A binder for this site on the DUF2577 family protein from Eubacteriales faces a mixed surface. Hydrophobic side chains, which favor burial, lie among acids, amides and strand backbone groups, which need polar partners once water is displaced. A nanobody (VHH) must accommodate both kinds of chemistry with its CDR loops.

Target sequence: MEDNPYSSFWQAIRQEIAEQRIPANVTGTVTSAAPLKIKMGNIELDQNDVKVNALLRGDDALRLGDTVLMTPRGDQQLFYVLCKVVGA

Starting nanobody: QVQLVESGGGLVQAGGSLKVSCAASGRSFGFKTMAWFRQAPGKEREFVSGIYRDGTAQYADSVKGRFTISRDNTKNTVSLQMDSLKPEDTAVYYCAASPFKLLSGFDRHLFAYWGQGTQVTVSS

Structure prediction before any mutation:
Amino acid sequence: MEDNPYSSFWQAIRQEIAEQRIPANVTGTVTSAAPLKIKMGNIELDQNDVKVNALLRGDDALRLGDTVLMTPRGDQQLFYVLCKVVGA
Amino acid sequence: QVQLVESGGGLVQAGGSLKVSCAASGRSFGFKTMAWFRQAPGKEREFVSGIYRDGTAQYADSVKGRFTISRDNTKNTVSLQMDSLKPEDTAVYYCAASPFKLLSGFDRHLFAYWGQGTQVTVSS
């Protein structure tokens, strides 16, 4: 696998998960693209609650209805939005 | 680190009023959801009232019309004005907070931060 910006990102995410007692991965649904809102169970996340993968822009930007895979930061006060997920 | 500190509890006669307050410290940003829960001896901790940053509030049916929740976003404080108090309101009152907006059901398991509680005793 080529070295790319994703490997540093994934290393940081794995370190945060390993230091936590909560589930590593969660999914959310984009309920608004601008301003960004993501529903995760009974929780609504806004733009200040997330850090979004930089490649989710342009044609790959988050859109209403998208399902995303996320992982919590160690203090559980922020979520990293890793990628969109779709049915195969 | 985040600390929630309740104050204002005490002894009051039935029919009386009391105000409890909670100050949050340790972070510069405020909490999107703050709430009060209470626990009487031998009972499970129960939701009393919750409030969002925009001031929108919810109340347990048992306290509607008697209790008023408010918050000061600049000071990161939440208060509960309790009027027409009844002996069954006797409990330890806990302040709770979440950095996130909780969309429905102020389930105690969704709150990450809790105070140590303040005793409210209503005598008959």
């Amino acid at each position: 696998m080529e070295d790319n910006p994703y490997s540093s990102f994934w290393q940081a995410i794995r370190q945060e998960i390993a230091e936590q007692r909560i589930p590593a991965n969660v999914t959310g649904t984009v309920t608004s693209a601008a301003p960004l809102k993501i529903k995760m169970g009974n929780i609504e996340l806004d733009q200040n609650d997330v850090k979004v993968n930089a490649l989710l822009r342009g044609d790959d930007a988050l859109r209403l209805g998208d399902t995303v895979l996320m992982t919590p930061r160690g203090d559980q006060q922020l979520f990293y939005v890793l990628c969109k997920v779709v049915g195969a | 680190q985040v600390q929630l500190v309740e104050s204002g509890g005490g002894l009051v006669q039935a029919g009386g009023s009391l105000k409890v307050s909670c100050a949050a410290s340790g972070r510069s940003f405020g909490f999107k959801t703050m709430a009060w829960f209470r626990q009487a001896p031998g009972k499970e901790r129960e939701f009393v009232s919750g409030i969002y940053r925009d001031g929108t509030a919810q109340y347990a049916d048992s306290v509607k019309g008697r209790f008023t929740i408010s918050r000061d976003n600049t000071k990161n404080t939440v208060s509960l004005q309790m009027d027409s108090l009844k002996p069954e309101d006797t409990a330890v009152y806990y302040c709770a907070a979440s950095p996130f907006k909780l969309l429905s059901g102020f389930d105690r398991h969704l709150f990450a931060y809790w105070g140590q509680g303040t005793q409210v005793t209503v005598s008959s």

All structures and binding effects described here are computed predictions, not experimental findings. Numbering runs sequentially along each chain, and mutations always refer to the binder.

At the start, F100 in CDR3 lies against target I43, L45, D49, Q76, Q77 and F79. The backbones of binder K101 and L103 hydrogen-bond to those of target E44 and N42, respectively, while K32 in CDR1 forms salt bridges with target D46 and D49. This design is the first lead.

## Trial 1: F29W and P99T

F29W in CDR1 and P99T in CDR3 leave the prediction essentially unchanged, and neither is kept. W29 loses a faint contact with target Q77, while T99 keeps proline's packing there and adds a hydrogen bond. The pose shifts, giving binder K101 a salt bridge to target E44 but taking binder L102 off target I43, so the effects may cancel.

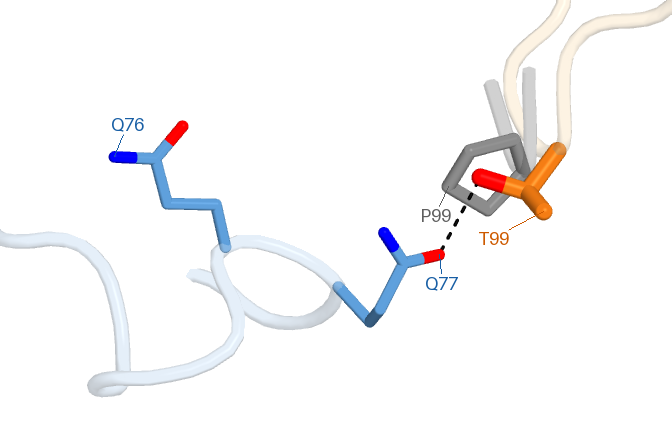
P99T near target Q76 and Q77, with the old side chain gray, the new one orange and target residues blue. The close-ups each come from a single predicted structure, whose polar contacts are dashed; a bond that most other predictions lack is treated as absent in the text.

## Trial 2: F100L and L102F

The CDR3 mutations F100L and L102F bring a large predicted loss. Both original residues rest on target I43, but the variant cannot be placed reliably, so its contacts are unknown. Moving the aromatic ring along the loop may spoil the fit.

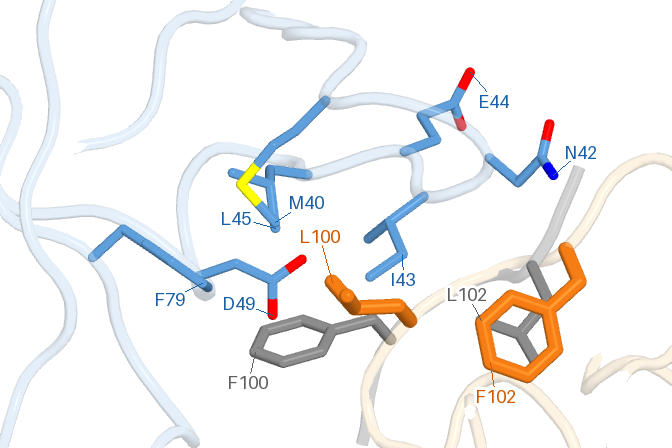
F100L and L102F overlaid on the earlier pose, near target I43, L45 and F79.

## Trial 3: K101Q, L103W and S104D

With K101Q, L103W and S104D in CDR3, the design comes out far behind in the prediction. The original segment follows target N42 through E44, whereas the variant has no dependable pose. Extra bulk at 103 or a more negative loop beside target E44 could be responsible.

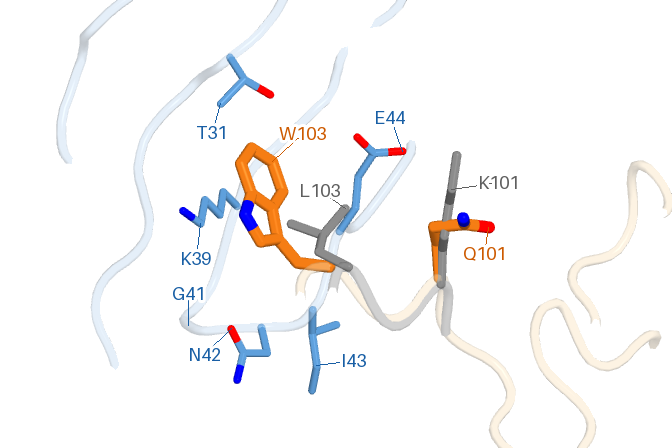
L103W and K101Q overlaid on the earlier pose, near target K39, N42, I43 and E44.

## Trial 4: S28N and S98F

S28N in CDR1 and S98F in CDR3 give a predicted gain, and the variant becomes the current lead. Neither serine has a steady target contact, nor does N28, but F98 packs against target I43 as binder L102 loses that role. Covering isoleucine with an aromatic ring is a plausible benefit, although the mutations are not tested separately.

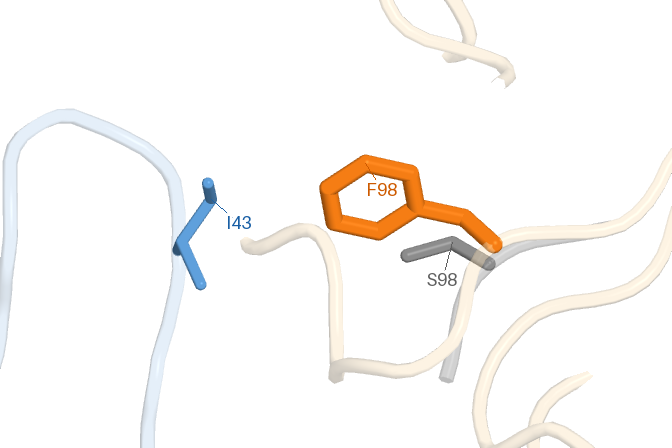
S98F beside target I43.

## Trial 5: P99N, L103Y and S104Y

The predicted effect of P99N, L103Y and S104Y in CDR3 is negative. N99 hydrogen-bonds to target Q77, which proline only grazes in the current lead. Y103 retains leucine's contacts and adds hydrogen bonds to target N42 and E44, and Y104 engages N42 more closely than serine. These added contacts do not explain the loss.

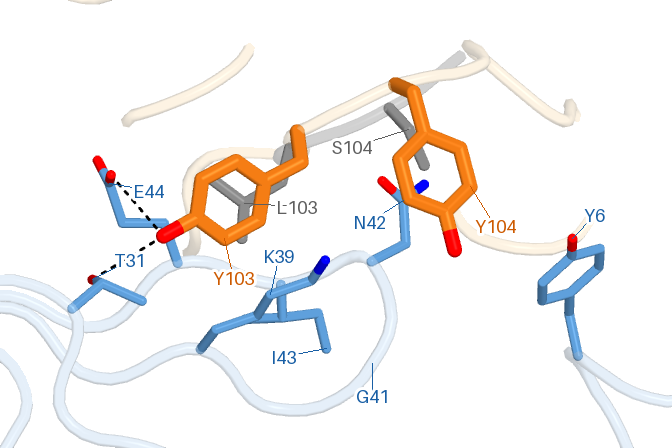
L103Y and S104Y near target K39, N42 and E44, with the old binder overlaid on the new pose.

## Trial 6: Y113S

Y113S, at the end of CDR3, makes little predicted difference and is not adopted. Tyrosine's hydrogen bond to target Q77 disappears, while binder S104 gains a backbone hydrogen bond to target N42. The lost bond appears dispensable or compensated.

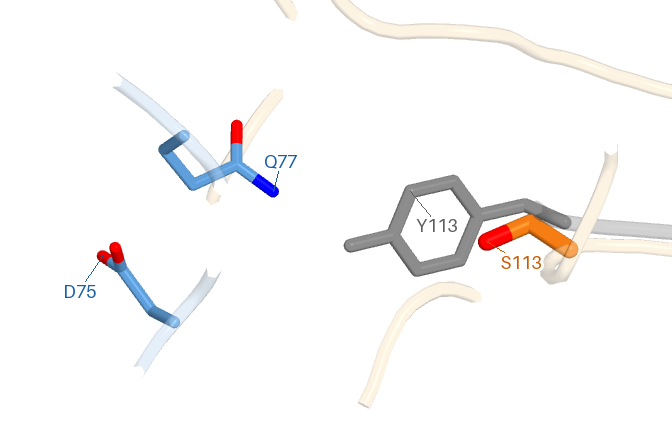
Y113S near target D75 and Q77.

## Trial 7: P99T

On its own, P99T comes out ahead in the prediction and joins the current lead. Threonine turns a glancing contact with target Q77 into packing, and binder S104 and G105 gain backbone hydrogen bonds to target N42. Removing proline's constraint may help the loop settle. The neutral result in trial 1 involves both F29W and a different background.

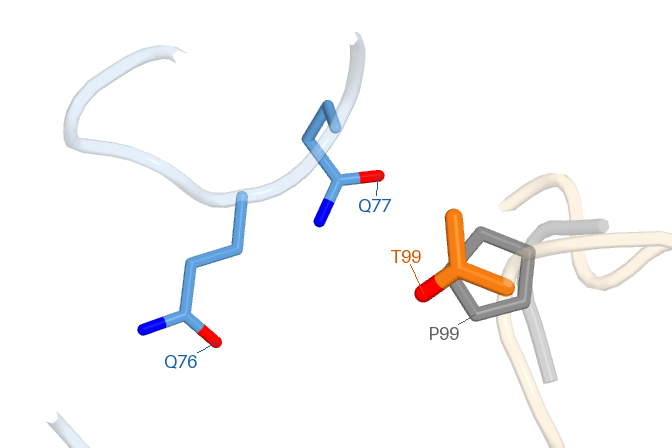
P99T beside target Q76 and Q77.

## Trial 8: K101R, G105N and L110D

K101R, G105N and L110D in CDR3 come out about level in the prediction, so the current lead stands. Arginine preserves lysine's backbone hydrogen bond and salt bridge with target E44. At target N42, N105 loses glycine's backbone hydrogen bond, while D110 replaces leucine's packing with a hydrogen bond, perhaps an even trade.

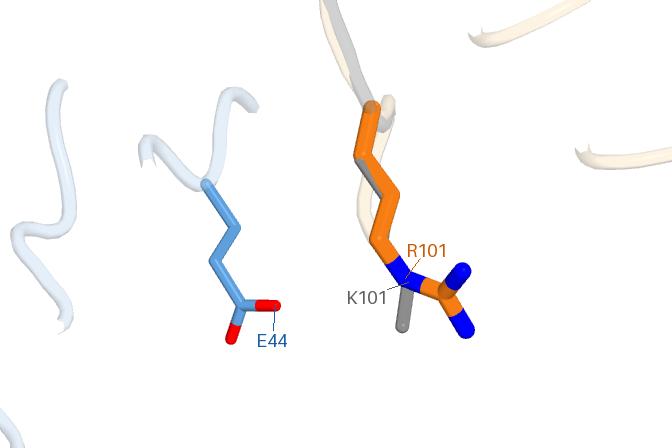
K101R beside target E44.

## Trial 9: F100L and K101R

Pairing F100L with K101R produces a predicted loss. Leucine still reaches target I43, L45, D49 and F79 but misses Q77 and L78, and binder G105 loses its bond to target N42. Because R101 maintains the interactions with target E44, the smaller side chain at 100 is the likelier cause.

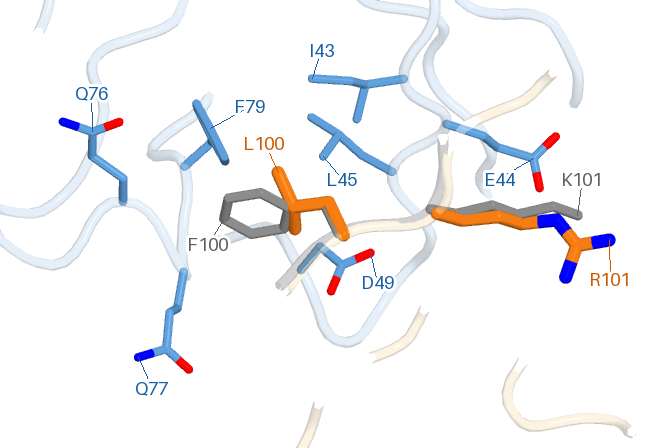
F100L and K101R near target I43, E44, L45 and F79, with the old binder overlaid on the new pose.

## Trial 10: T99Y, F100K and K101R

The predicted effect of T99Y, F100K and K101R is strongly negative. No reliable pose emerges to compare with the current lead. Lysine puts a charge where phenylalanine meets the hydrophobic target residues I43, L45, L78 and F79, which is probably costly, though T99Y may contribute.

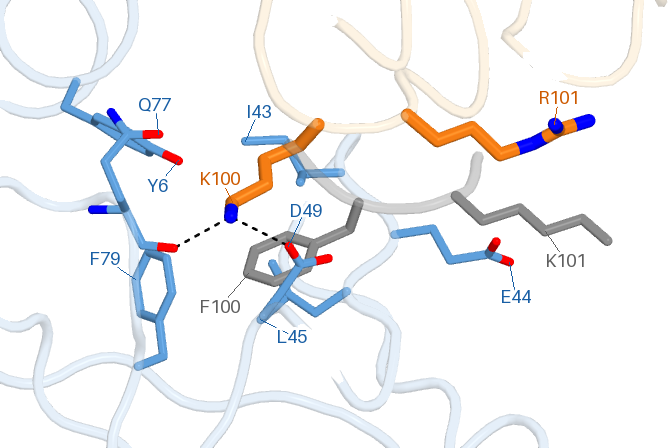
F100K and K101R with target I43, E44, L45 and F79.

## Trial 11: S104D, G105N and D107R

A predicted loss follows S104D, G105N and D107R in CDR3. D104 gives up serine's backbone hydrogen bond to target N42, N105 keeps glycine's, and position 107 has no stable contact before or after. The lost bond and an accompanying shift in pose may both matter.

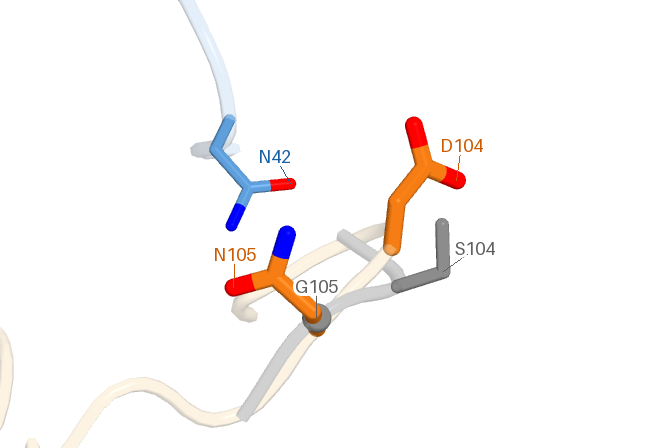
S104D and G105N near target N42, with the old binder overlaid on the new pose.

## Trial 12: F98I and T99Y

F98I with T99Y comes out behind in the prediction. The pose moves, and I98 meets target W10 instead of I43. Y99 still packs against target Q77 and binder F100 gains target Q76, but binder K101 loses its salt bridge. Hydrophobic character alone may not suffice at 98, although tyrosine's bulk could also displace the loop.

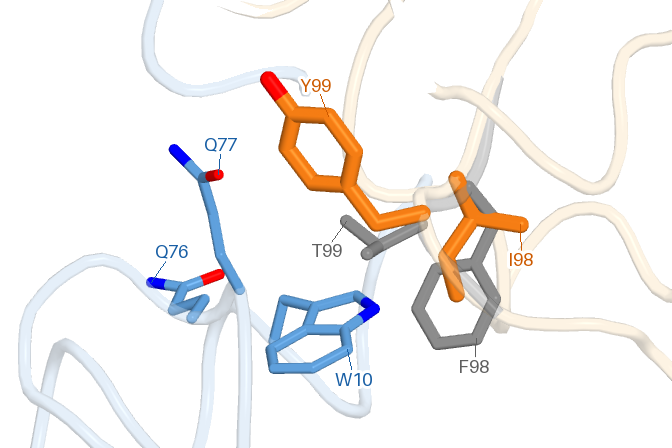
T99Y and F98I near target W10, Q76 and Q77, with the old binder overlaid on the new pose.

## Trial 13: K101E

The single mutation K101E causes a large predicted loss. The backbone hydrogen bond to target E44 survives, but the salt bridge goes, as does the bond from binder G105 to target N42. Charge reversal probably replaces attraction with repulsion, which backbone pairing cannot offset.

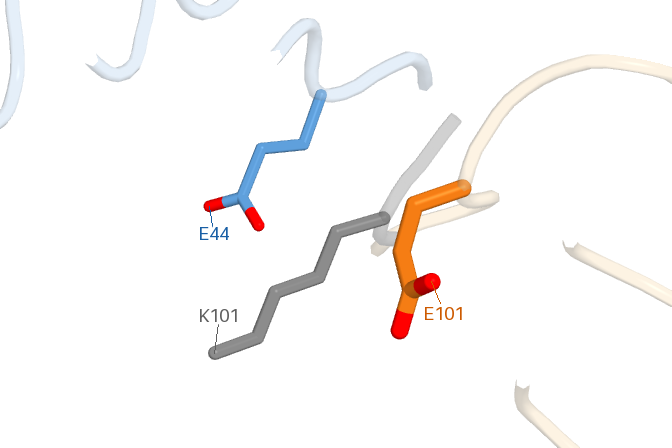
K101E beside target E44.

## Trial 14: F100H and L102T

F100H and L102T put the design far behind in the prediction, and its placement on the target is uncertain. In the current lead, L102 only brushes target N42 and I43, whereas F100 covers the hydrophobic patch. Histidine's smaller, more polar ring is therefore the stronger suspect.

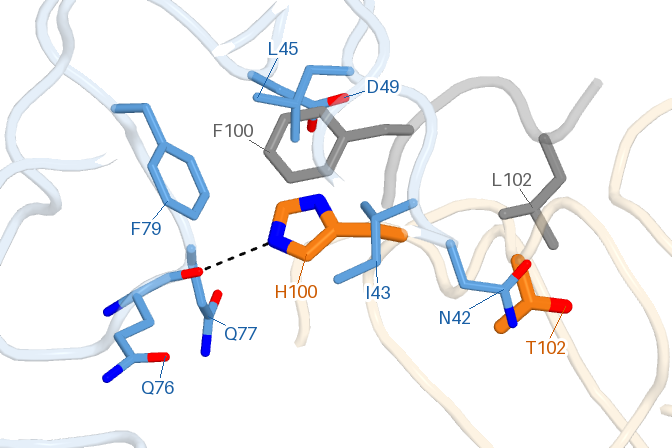
F100H and L102T with target N42, I43, L45 and F79.

## Trial 15: F98S and T99P

F98S and T99P restore the starting residues, with a strongly negative predicted effect. Their respective contacts with target I43 and Q77 vanish. Binder F100 also leaves target L78, and binder K101 loses its salt bridge, suggesting that positions 98 and 99 together help position their neighbors.

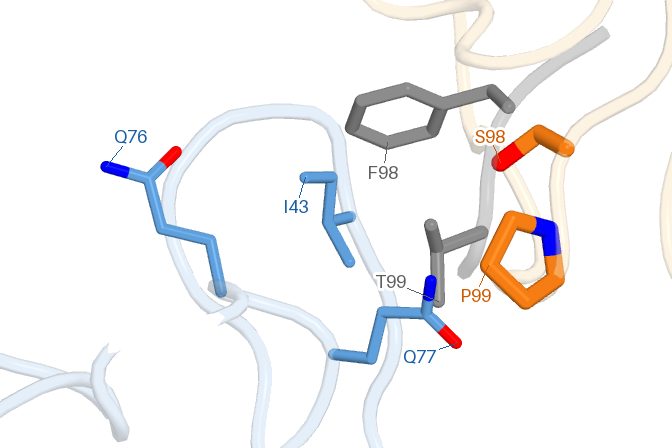
T99P and F98S near target I43, Q76 and Q77.

## Trial 16: N28Q and L103Y

Combining N28Q with L103Y gives a large predicted loss. Position 28 remains without a steady contact, while binder R27 gains a hydrogen bond to target Q77. Y103 keeps leucine's contacts with target K39, N42 and E44 but loses I43. Tyrosine may fit less well here, yet it retains I43 in trial 5, so that contact cannot explain both losses.

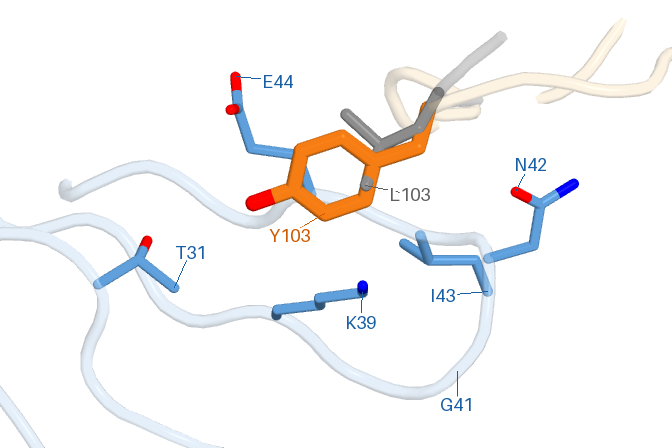
L103Y near target K39, N42, I43 and E44.

## Trial 17: F29T, H109S and L110D

F29T in CDR1, with H109S and L110D in CDR3, has a positive predicted effect, and all three enter the current lead. D110 exchanges packing for a hydrogen bond with target N42, whose amide suits a carboxylate partner. Binder N28 now rests against target Q77, while binder G105 loses its bond to target N42. Positions 29 and 109 have no lasting contacts before or after, and L110D also appears in the neutral trial 8, so the source of the gain is unresolved.

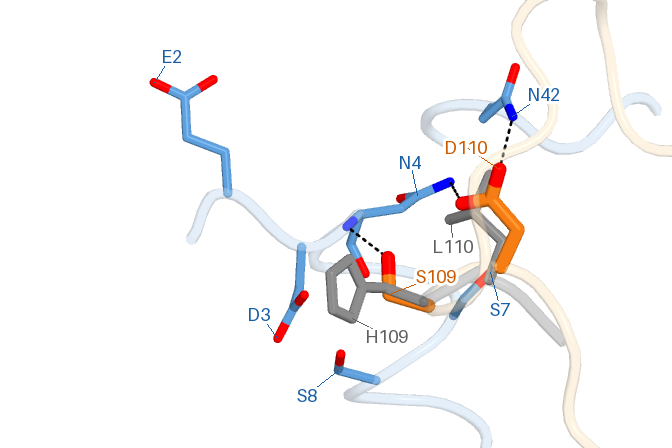
L110D and H109S with target D3, N4, S7 and N42, the old binder overlaid on the new pose.

## Trial 18: T99R, F100Y and A112S

The CDR3 variant T99R, F100Y and A112S comes out behind in the prediction. R99 adds hydrogen bonds to target Q77. Y100 bonds to the backbone of target Q76, Q77 and L78 but loses phenylalanine's packing against the latter two. The pose shifts, and binder D110 loses its bond to target N42. The new hydrogen bonds may not repay the cost of stripping water from polar groups.

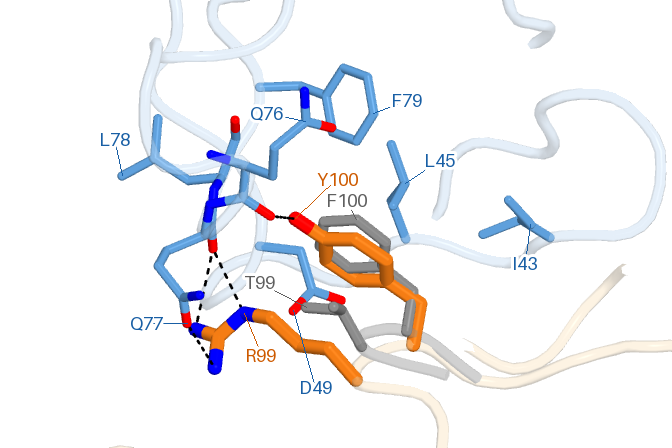
F100Y and T99R near target Q76, Q77, L78 and F79.

## Trial 19: K101R

K101R alone is about neutral in the prediction and is not kept. Arginine retains the backbone hydrogen bond and salt bridge with target E44 and adds packing against it. Read alongside K101E, this suggests that charge matters more here than the shape of the group carrying it.

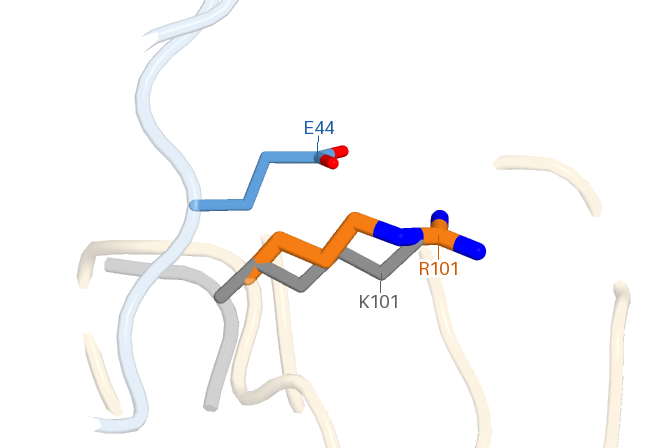
K101R next to target E44.

## What this target wants from a binder

The best design overall comes from trial 17 and carries S28N, F29T, S98F, P99T, H109S and L110D. It shows a large predicted gain over the start, with moderate confidence in the modelled interface.

Final nanobody: QVQLVESGGGLVQAGGSLKVSCAASGRNTGFKTMAWFRQAPGKEREFVSGIYRDGTAQYADSVKGRFTISRDNTKNTVSLQMDSLKPEDTAVYYCAAFTFKLLSGFDRSDFAYWGQGTQVTVSS

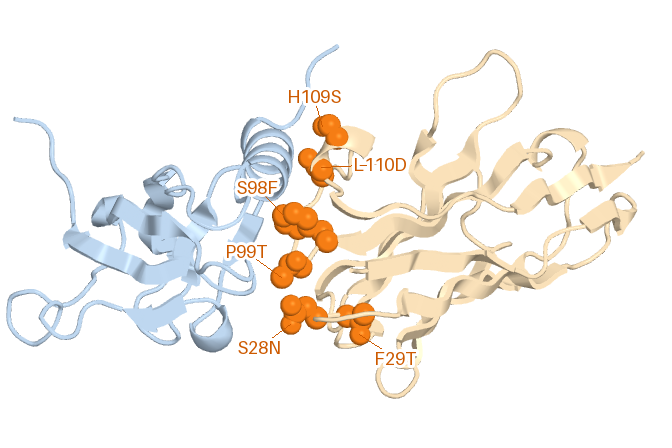
The final complex, with the target pale blue, the binder pale orange and side chains that differ from the start as orange spheres.

The predictions favor a hydrophobic CDR3 center with polar partners around it. Phenylalanine at binder position 100 covers target I43, L45, L78 and F79, supported by phenylalanine at 98 against target I43 and threonine at 99 against target Q77. Position 101 suits lysine or arginine opposite target E44, and leucine at 103 lies across target K39, N42, I43 and E44. Both positions also pair with the target backbone. At the edges, binder D110 hydrogen-bonds to target N42, binder N28 meets target Q77, and binder K32, never varied, forms salt bridges with target D46 and D49.

The predictions disfavor an acid at 101 and prefer threonine to proline at 99 once F98 is present. They also disfavor variants that replace F98, make 100 smaller or more polar, or put a large aromatic residue at 103, although that evidence comes from combined mutations. Extra hydrogen bonds alone are no assurance of a predicted gain; the favored designs preserve hydrophobic packing, backbone pairing and complementary charge together.